Student: The target is a bacterial RNA-binding protein.

Target sequence: MSRHFFIDAYNVIRSSDRLSLGPLDQQREKLLSFVEYVLASGSSRTAATIVFDGKPGRFLPRPRPRIRIIFSVDKDADTILKNLIDDLRYPQTAVVVTNDRAIQKWVRGAKASVLSCKEFLSIKKKTSPAQPSDKIDPMAANTITKDLEKIWLKKK

Starting binder: SILSETVSFVQEGDLVVIDVRRIRRRRDGSIVLVYDSPYFTLRDYRRAKRSGRLERFIRRYERYLRRAFGGRESFRDYLERLD

Backbone model:
Amino acid sequence: MSRHFFIDAYNVIRSSDRLSLGPLDQQREKLLSFVEYVLASGSSRTAATIVFDGKPGRFLPRPRPRIRIIFSVDKDADTILKNLIDDLRYPQTAVVVTNDRAIQKWVRGAKASVLSCKEFLSIKKKTSPAQPSDKIDPMAANTITKDLEKIWLKKK
Amino acid sequence: SILSETVSFVQEGDLVVIDVRRIRRRRDGSIVLVYDSPYFTLRDYRRAKRSGRLERFIRRYERYLRRAFGGRESFRDYLERLD
């Protein structure tokens, strides 16, 4: 049975002095690189979904296999995490990463597993990670920015 | 519902990664940005071809392959040039 990490992104970042250093976009990139490192040490079926509260701003992550990224523009990562777990066919394969005790209790009640942020950040890989190129298609980046502007204008 | 979607691709070593970025409206009306990265491994090309896994990948992601590669024939041609 494959494992899937569901990560409360800012909860993990805030728990780590190393990850919380520097500007927000650097904090986000460090978390993504660490998750990529964790997945490289597991089976090829291991995957992750990372949920960030709030807007992405100008942050443009490169595509990473087996990593889904969700930005909760309305700042409600807890609701997204709970909905993601409720939608699972096999919640026993899910591991939710958070220090929030209310969410941990809810997750265990939903028959999924929990890792604290410290436990998750202590996962080791046998080899040092090699980081892929940070190439991003400029046309794709510009299109997303324009679409967000259109959506925000319609909400007026 | 999906409000906007962009599709491109990148190759990193043996991986072809399809870069899908979606803006979605959730049932409660809130907006989310979803970044998804379907992928195919070139190392397994001949095994995937024999087992039908390549054809299942093409069927599953045909919409994205059309946008990223111009269609299923262009994607197959791309893979054959790399083999």

Tutor: Every structure and outcome here is a computational prediction, untested by experiment.

Student: The first variant is T6->A + G29->M + V32->R. The binder's T6 rests on target T143 and its V32 on target I70, while G29 has no lasting contact. What happens?

Tutor: It is predicted to destabilize the complex greatly, leaving no reliable binding arrangement. Arginine may suit the hydrophobic I70 poorly, but any of these mutations could be responsible.

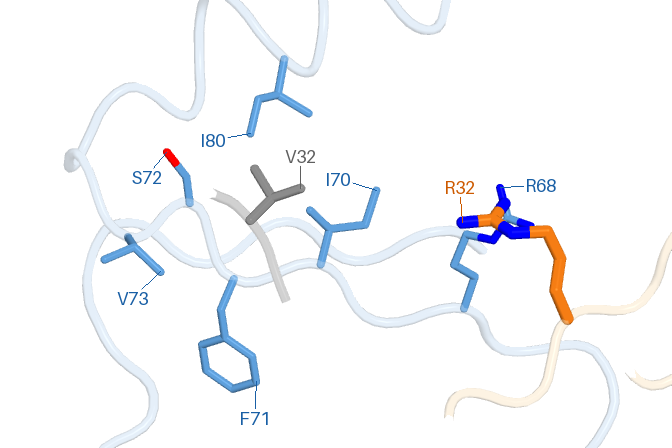
V32->R overlaid on the earlier pose near target R68, I70 and F71, with the old side chain gray, the new one orange and target residues blue. Dashes in these pictures mark polar contacts in a single prediction; the text follows the consensus of the predictions, so the two can differ.

Student: What about S4->E + E12->D + S37->T? S4 hydrogen-bonds to target D147, E12 grazes target R62, P63 and S133, and S37 hydrogen-bonds to the backbone of target R64.

Tutor: These are predicted to destabilize the complex. The binder shifts: D12 meets target I136, T37 lies against target R64 and bonds to the I67 backbone, and E4 loses contact, perhaps repelled by the acidic D147.

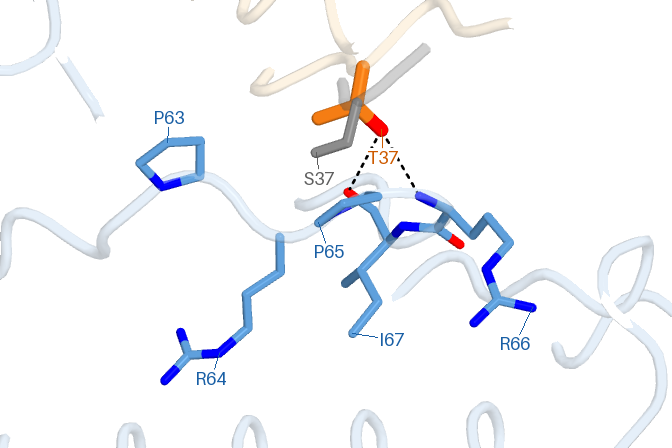
S37->T beside target P63, R64 and I67.

Student: And I31->Y + V34->Y + Y39->W? I31 pairs backbones with target V73, V34 lies across target R68 and I70, and Y39 sits on target P65 and R66.

Tutor: Destabilization is predicted. W39 keeps its partners, but Y34 retains only I70, and Y31 leaves V73 for target K155. Larger rings may disturb the pairing of binder and target strands.

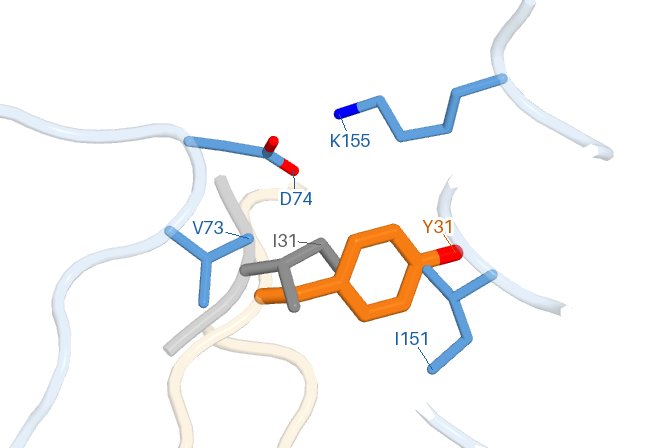
I31->Y with target V73, D74, I151 and K155.

Student: What does R26->K do alone? The arginine leans on target I80.

Tutor: Although the charge is unchanged, it is predicted to destabilize the complex severely. K26 finds no steady partner, the binder moves, and S37 loses its bond to target R64. Packing may matter more than charge here, though the contacts hardly explain so large an effect.

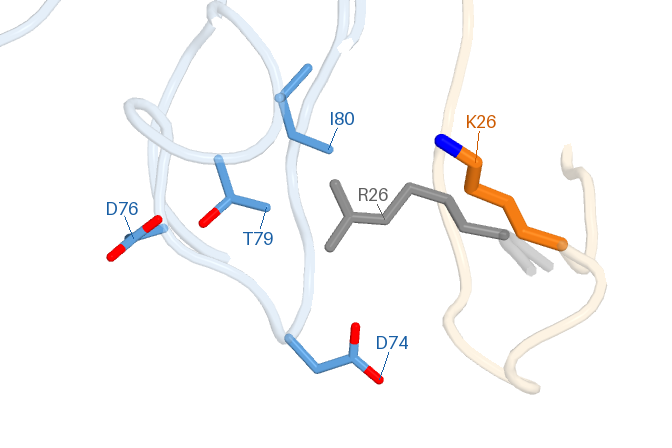
R26->K near target D74, D76, T79 and I80.

Student: Take R21->Q + Y35->Q + Y39->R. R21 bonds to the backbone of target P61 and touches target I144. Y35 contacts that proline and pairs backbones with target I69, while Y39 covers target P65 and R66.

Tutor: The prediction is strong destabilization, with no dependable placement of the binder. Aromatic rings stack well on prolines, so losing both tyrosines is a plausible cause, though R21->Q may contribute.

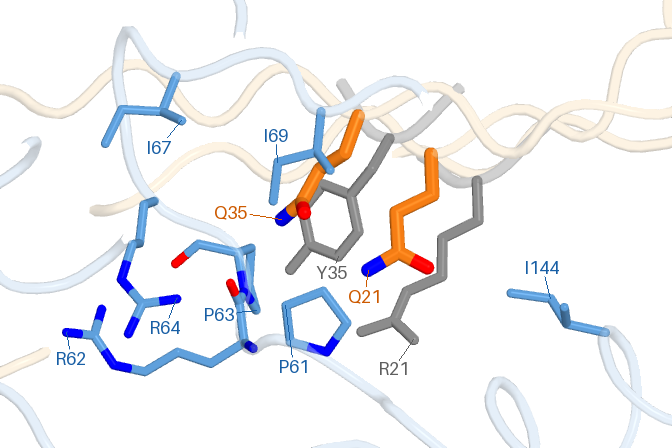
Y35->Q and R21->Q overlaid on the earlier pose near target P61, I69 and I144.

Student: How about S30->T + V34->K + Y39->H? S30 brushes target D74, V34 contacts target R68 and I70, and Y39 again has P65 and R66.

Tutor: The complex is predicted to be far less stable, and its geometry becomes uncertain. Lysine would put a positive charge by target R68, and histidine offers P65 a smaller ring. Neither effect is isolated.

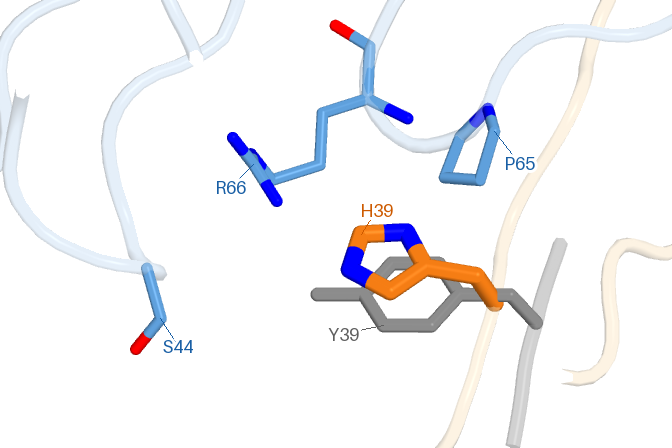
Y39->H overlaid on the earlier pose near target S44, P65 and R66.

Student: Suppose we take E12->N + I31->L + Y35->L. E12 only skims the target, whereas I31 pairs with target V73 and Y35 contacts target P61 and I69.

Tutor: That is predicted to destabilize the complex sharply, and no trustworthy pose emerges. Leucine stays hydrophobic, but it lacks tyrosine's flat face and favors strands less than isoleucine does. Either difference might matter.

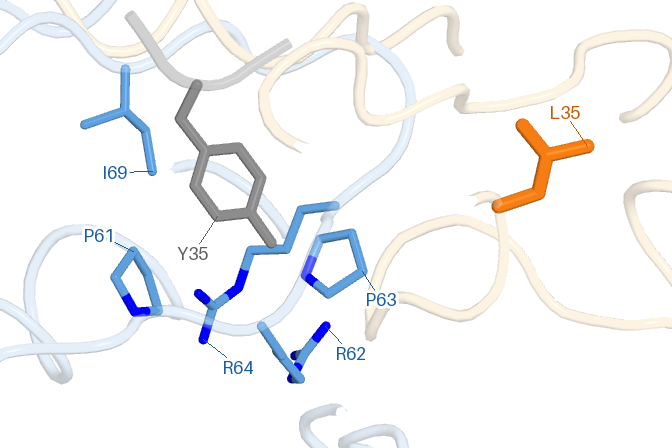
Y35->L overlaid on the earlier pose near target P61, P63 and I69.

Student: What of V17->I? The valine sits against target P63 and P65.

Tutor: This mutation is predicted to stabilize the complex, so the variant becomes the incumbent. I17 touches the same prolines, and the binder's D36 now also rests against target R68. The extra carbon probably fills space by the prolines while preserving the branched shape that suits a strand.

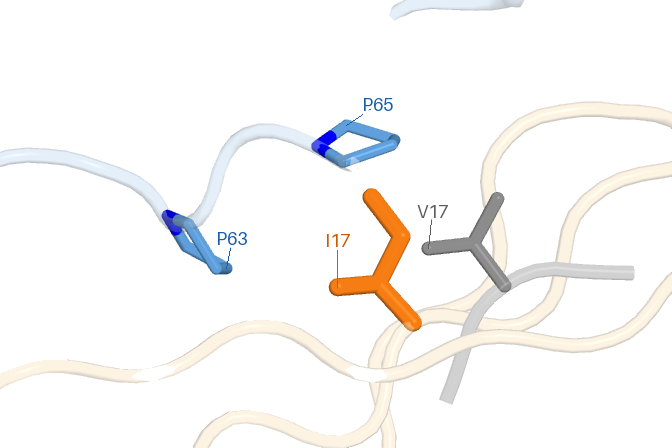
V17->I beside target P63 and P65.

Student: Building on that, what about I31->F + L33->Y + S37->I? I31 makes backbone bonds to target V73 and D74. L33 pairs with target F71 and touches target P56 and L148, and S37 bonds to target R64.

Tutor: A large destabilization is predicted, with no credible docked arrangement. Every replacement is bulkier, so crowding along the paired strand and the following loop is a reasonable guess.

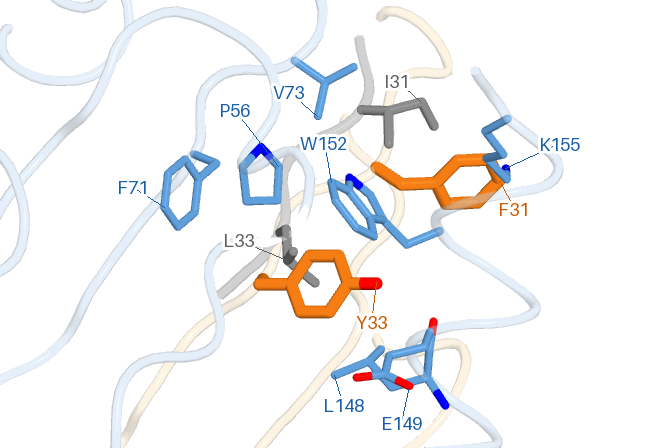
L33->Y and I31->F overlaid on the earlier pose near target P56, F71, V73 and L148.

Student: And G13->I + D28->E + R67->H? The binder's G13 and R67 have no persistent contacts, and D28 just reaches target K75.

Tutor: They are predicted to destabilize the complex heavily, leaving the pose unresolved. The contacts don't explain it. G13 lies in a loop, which may need glycine's backbone flexibility.

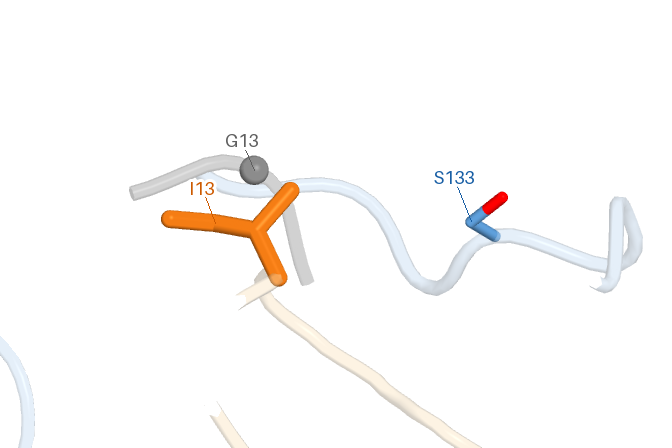
G13->I near target S133.

Student: Consider S8->Y + I23->L + D28->T. S8 grazes target A140, I23 nestles against target L148 and I151, and D28 is near target K75.

Tutor: Again the complex is predicted to be much less stable, without a well-defined pose. Leucine gives up branching next to the backbone, tyrosine adds bulk, and threonine removes a charge near K75. Their effects can't be separated.

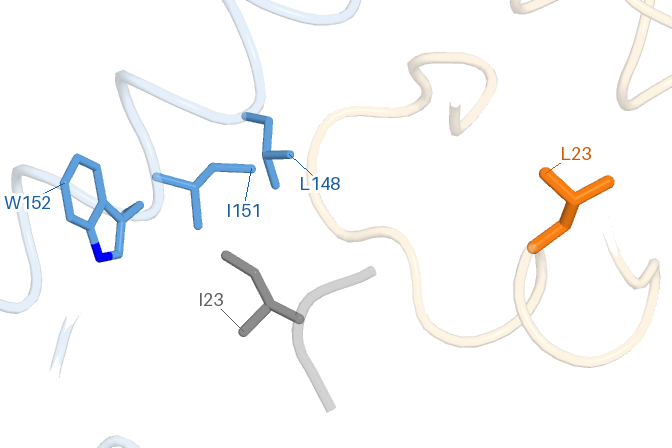
I23->L overlaid on the earlier pose near target L148, I151 and W152.

Student: How does F9->A + Y35->W + S37->Q fare? F9 has no regular partner, Y35 contacts target P61, I69 and F71, and S37 bonds to target R64.

Tutor: It is predicted to destabilize the complex. W35 reaches further, to target P56 and F59, Q37 lies on target P63 and R64, and A9 meets target I144 and T145. But the binder shifts, and its I23 leaves target L148 and I151. The new contacts apparently don't compensate.

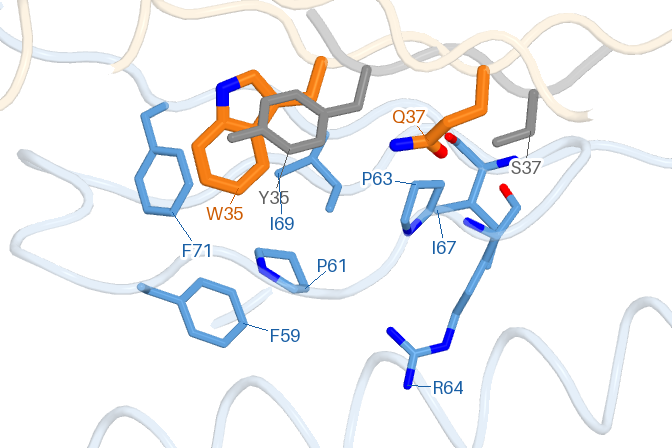
Y35->W and S37->Q with target F59, P61, P63, R64 and F71.

Student: What happens with S8->I + R21->W + R81->I? S8 is close to target A140, R21 bonds to the target's P61 backbone, and R81 has no stable contact.

Tutor: The predictions show major destabilization and no convincing pose. Tryptophan may be unable to reproduce arginine's reach and hydrogen bonding, though the other mutations cloud that reading.

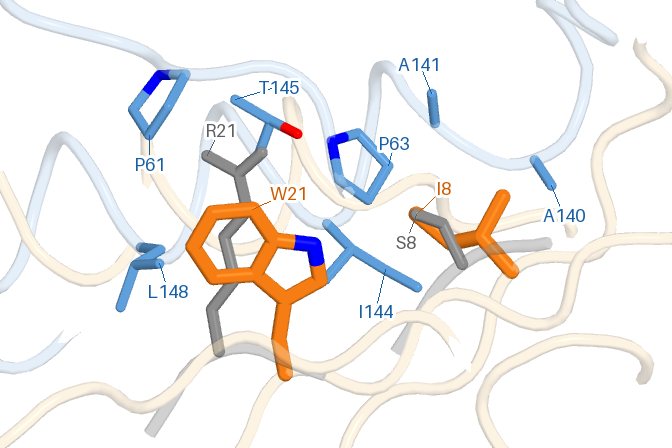
R21->W and S8->I overlaid on the earlier pose near target P61, A140 and I144.

Student: And V10->A + V32->Y + L33->R? V10 touches target P63 and I136, V32 touches target I70, and L33 sits among target P56, F71 and L148.

Tutor: Together they are predicted to destabilize the complex. In a shifted pose, A10 scarcely reaches P63, Y32 trades I70 for target S72 and W152, and the binder's I23 loses its partners. R33 keeps P56 and the backbone pairing with F71, but its charge probably suits this hydrophobic patch poorly.

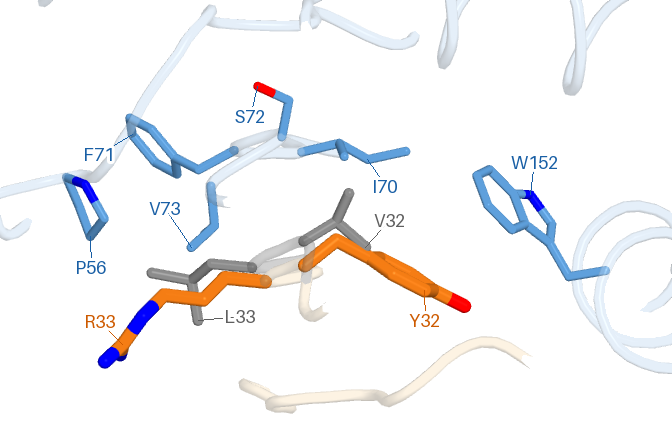
L33->R and V32->Y near target P56, I70, F71 and W152, with the old binder overlaid on the new pose.

Student: What about L15->F + D19->L + Y78->L? L15 brushes target P65, D19 rests on target P63, and Y78 has no consistent target contact.

Tutor: These are predicted to destabilize the complex markedly, and the binder has no reliable position. Extra hydrophobicity beside the prolines is evidently no guarantee, although replacing Y78 could instead disturb the binder's own fold.

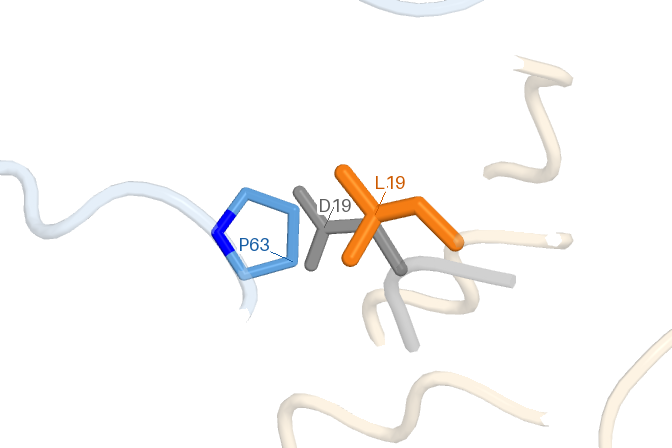
D19->L overlaid on the earlier pose beside target P63.

Student: And V7->A by itself? The valine only just reaches target A140.

Tutor: Predicted stability is essentially unchanged, and the incumbent stays. A7 makes no lasting contact. As the binder shifts, its R27 gains a salt bridge to target D87, while R21 loses its bond to target P61 and I23 leaves target L148. These changes may roughly cancel.

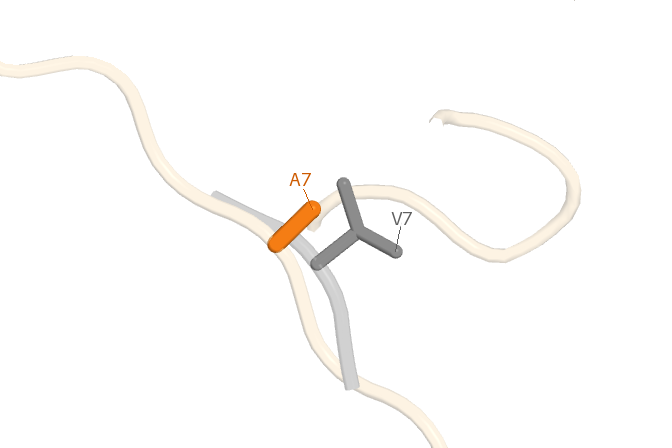
V7->A, with the old binder overlaid on the new pose and no target residue close enough to draw.

Student: Take I23->V + L33->I + R63->Y. I23 contacts target L148 and I151, L33 contacts target P56, F71 and L148, and the binder's R63 has no steady partner.

Tutor: This variant is predicted to stabilize the complex and becomes the incumbent. The pose shifts, and I33 touches target P56 and V73 while still pairing with F71. Neither V23 nor Y63 holds a contact. The binder's R25 also no longer sits near the like-charged target K155. That relief, or isoleucine's preference for strands, could help, but no mutation can take sole credit.

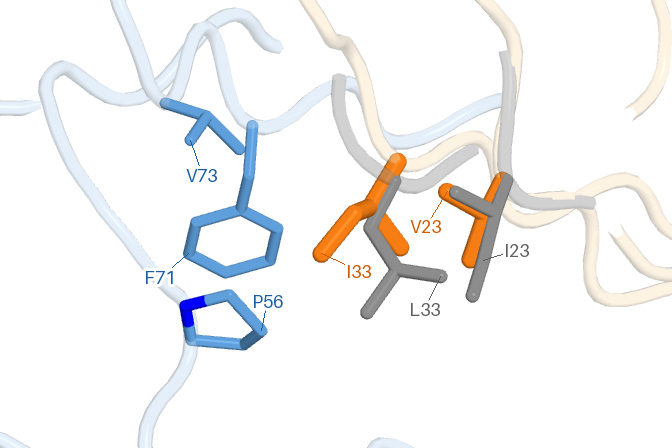
L33->I and I23->V near target P56, F71 and V73, with the old binder overlaid on the new pose.

Student: From there, what does R26->L + S37->A + E80->D do? R26 leans on target I80, S37 touches target R64 and bonds to its backbone, and the binder's E80 has no regular contact.

Tutor: Stabilization is predicted, making this the new incumbent. L26 lies against target W152, A37 fits against target P63 and R64, and R21 gains target L60, while D80 remains without a partner. Leucine may offer a hydrophobic fit that lysine did not, and alanine's small size may matter more than serine's hydrogen bond. Their contributions aren't separated.

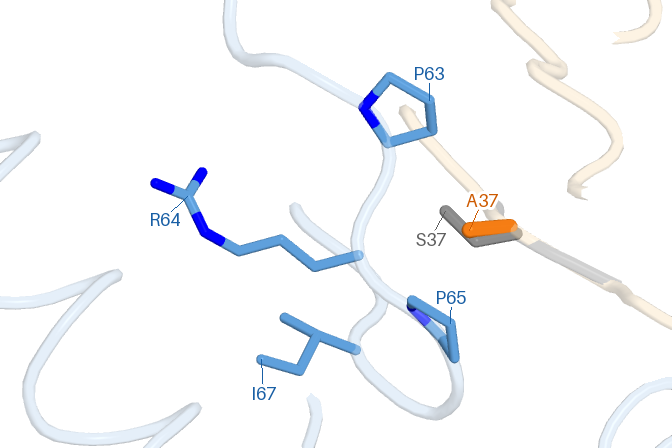
S37->A beside target P63, R64, P65 and I67.

Student: Which design is best overall, and what does this target want?

Tutor: That last incumbent, predicted to form a far more stable complex than the start, with a confidently modelled interface. It carries V17->I + I23->V + R26->L + L33->I + S37->A + R63->Y + E80->D.

Final binder: SILSETVSFVQEGDLVIIDVRRVRRLRDGSIVIVYDAPYFTLRDYRRAKRSGRLERFIRRYEYYLRRAFGGRESFRDYLDRLD

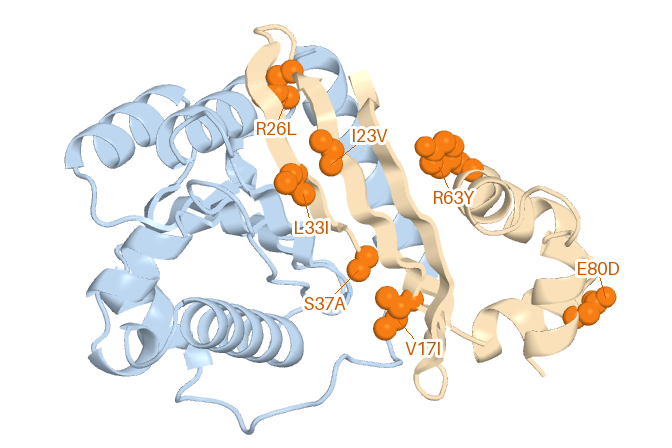
The whole final complex, with the target pale blue, the binder pale orange and side chains that differ from the start as orange spheres.

Tutor: The predictions favor a binder strand, positions 31 to 35, paired with the target's I69 to V73 stretch. Compact, branched hydrophobic residues suit binder positions 31 to 34, with tyrosine at 35 against target P61, I69 and F71.

At the target's P63 to P65 loop, they favor binder I17, the clearest single gain, along with a small residue at 37 and tyrosine at 39. Binder L26 and V32 cover target W152. Salt bridges join binder R22, D28 and D36 to target E149, K75 and R68 respectively, and binder R21 is worth keeping near target L60.

The predictions argue against lysine at binder position 26, bulky rings or positive charges at 31 to 34, larger residues at 37, and replacing either Y35 or Y39. Most of these warnings come from combined mutations, so they apply more firmly to the pattern than to any single position.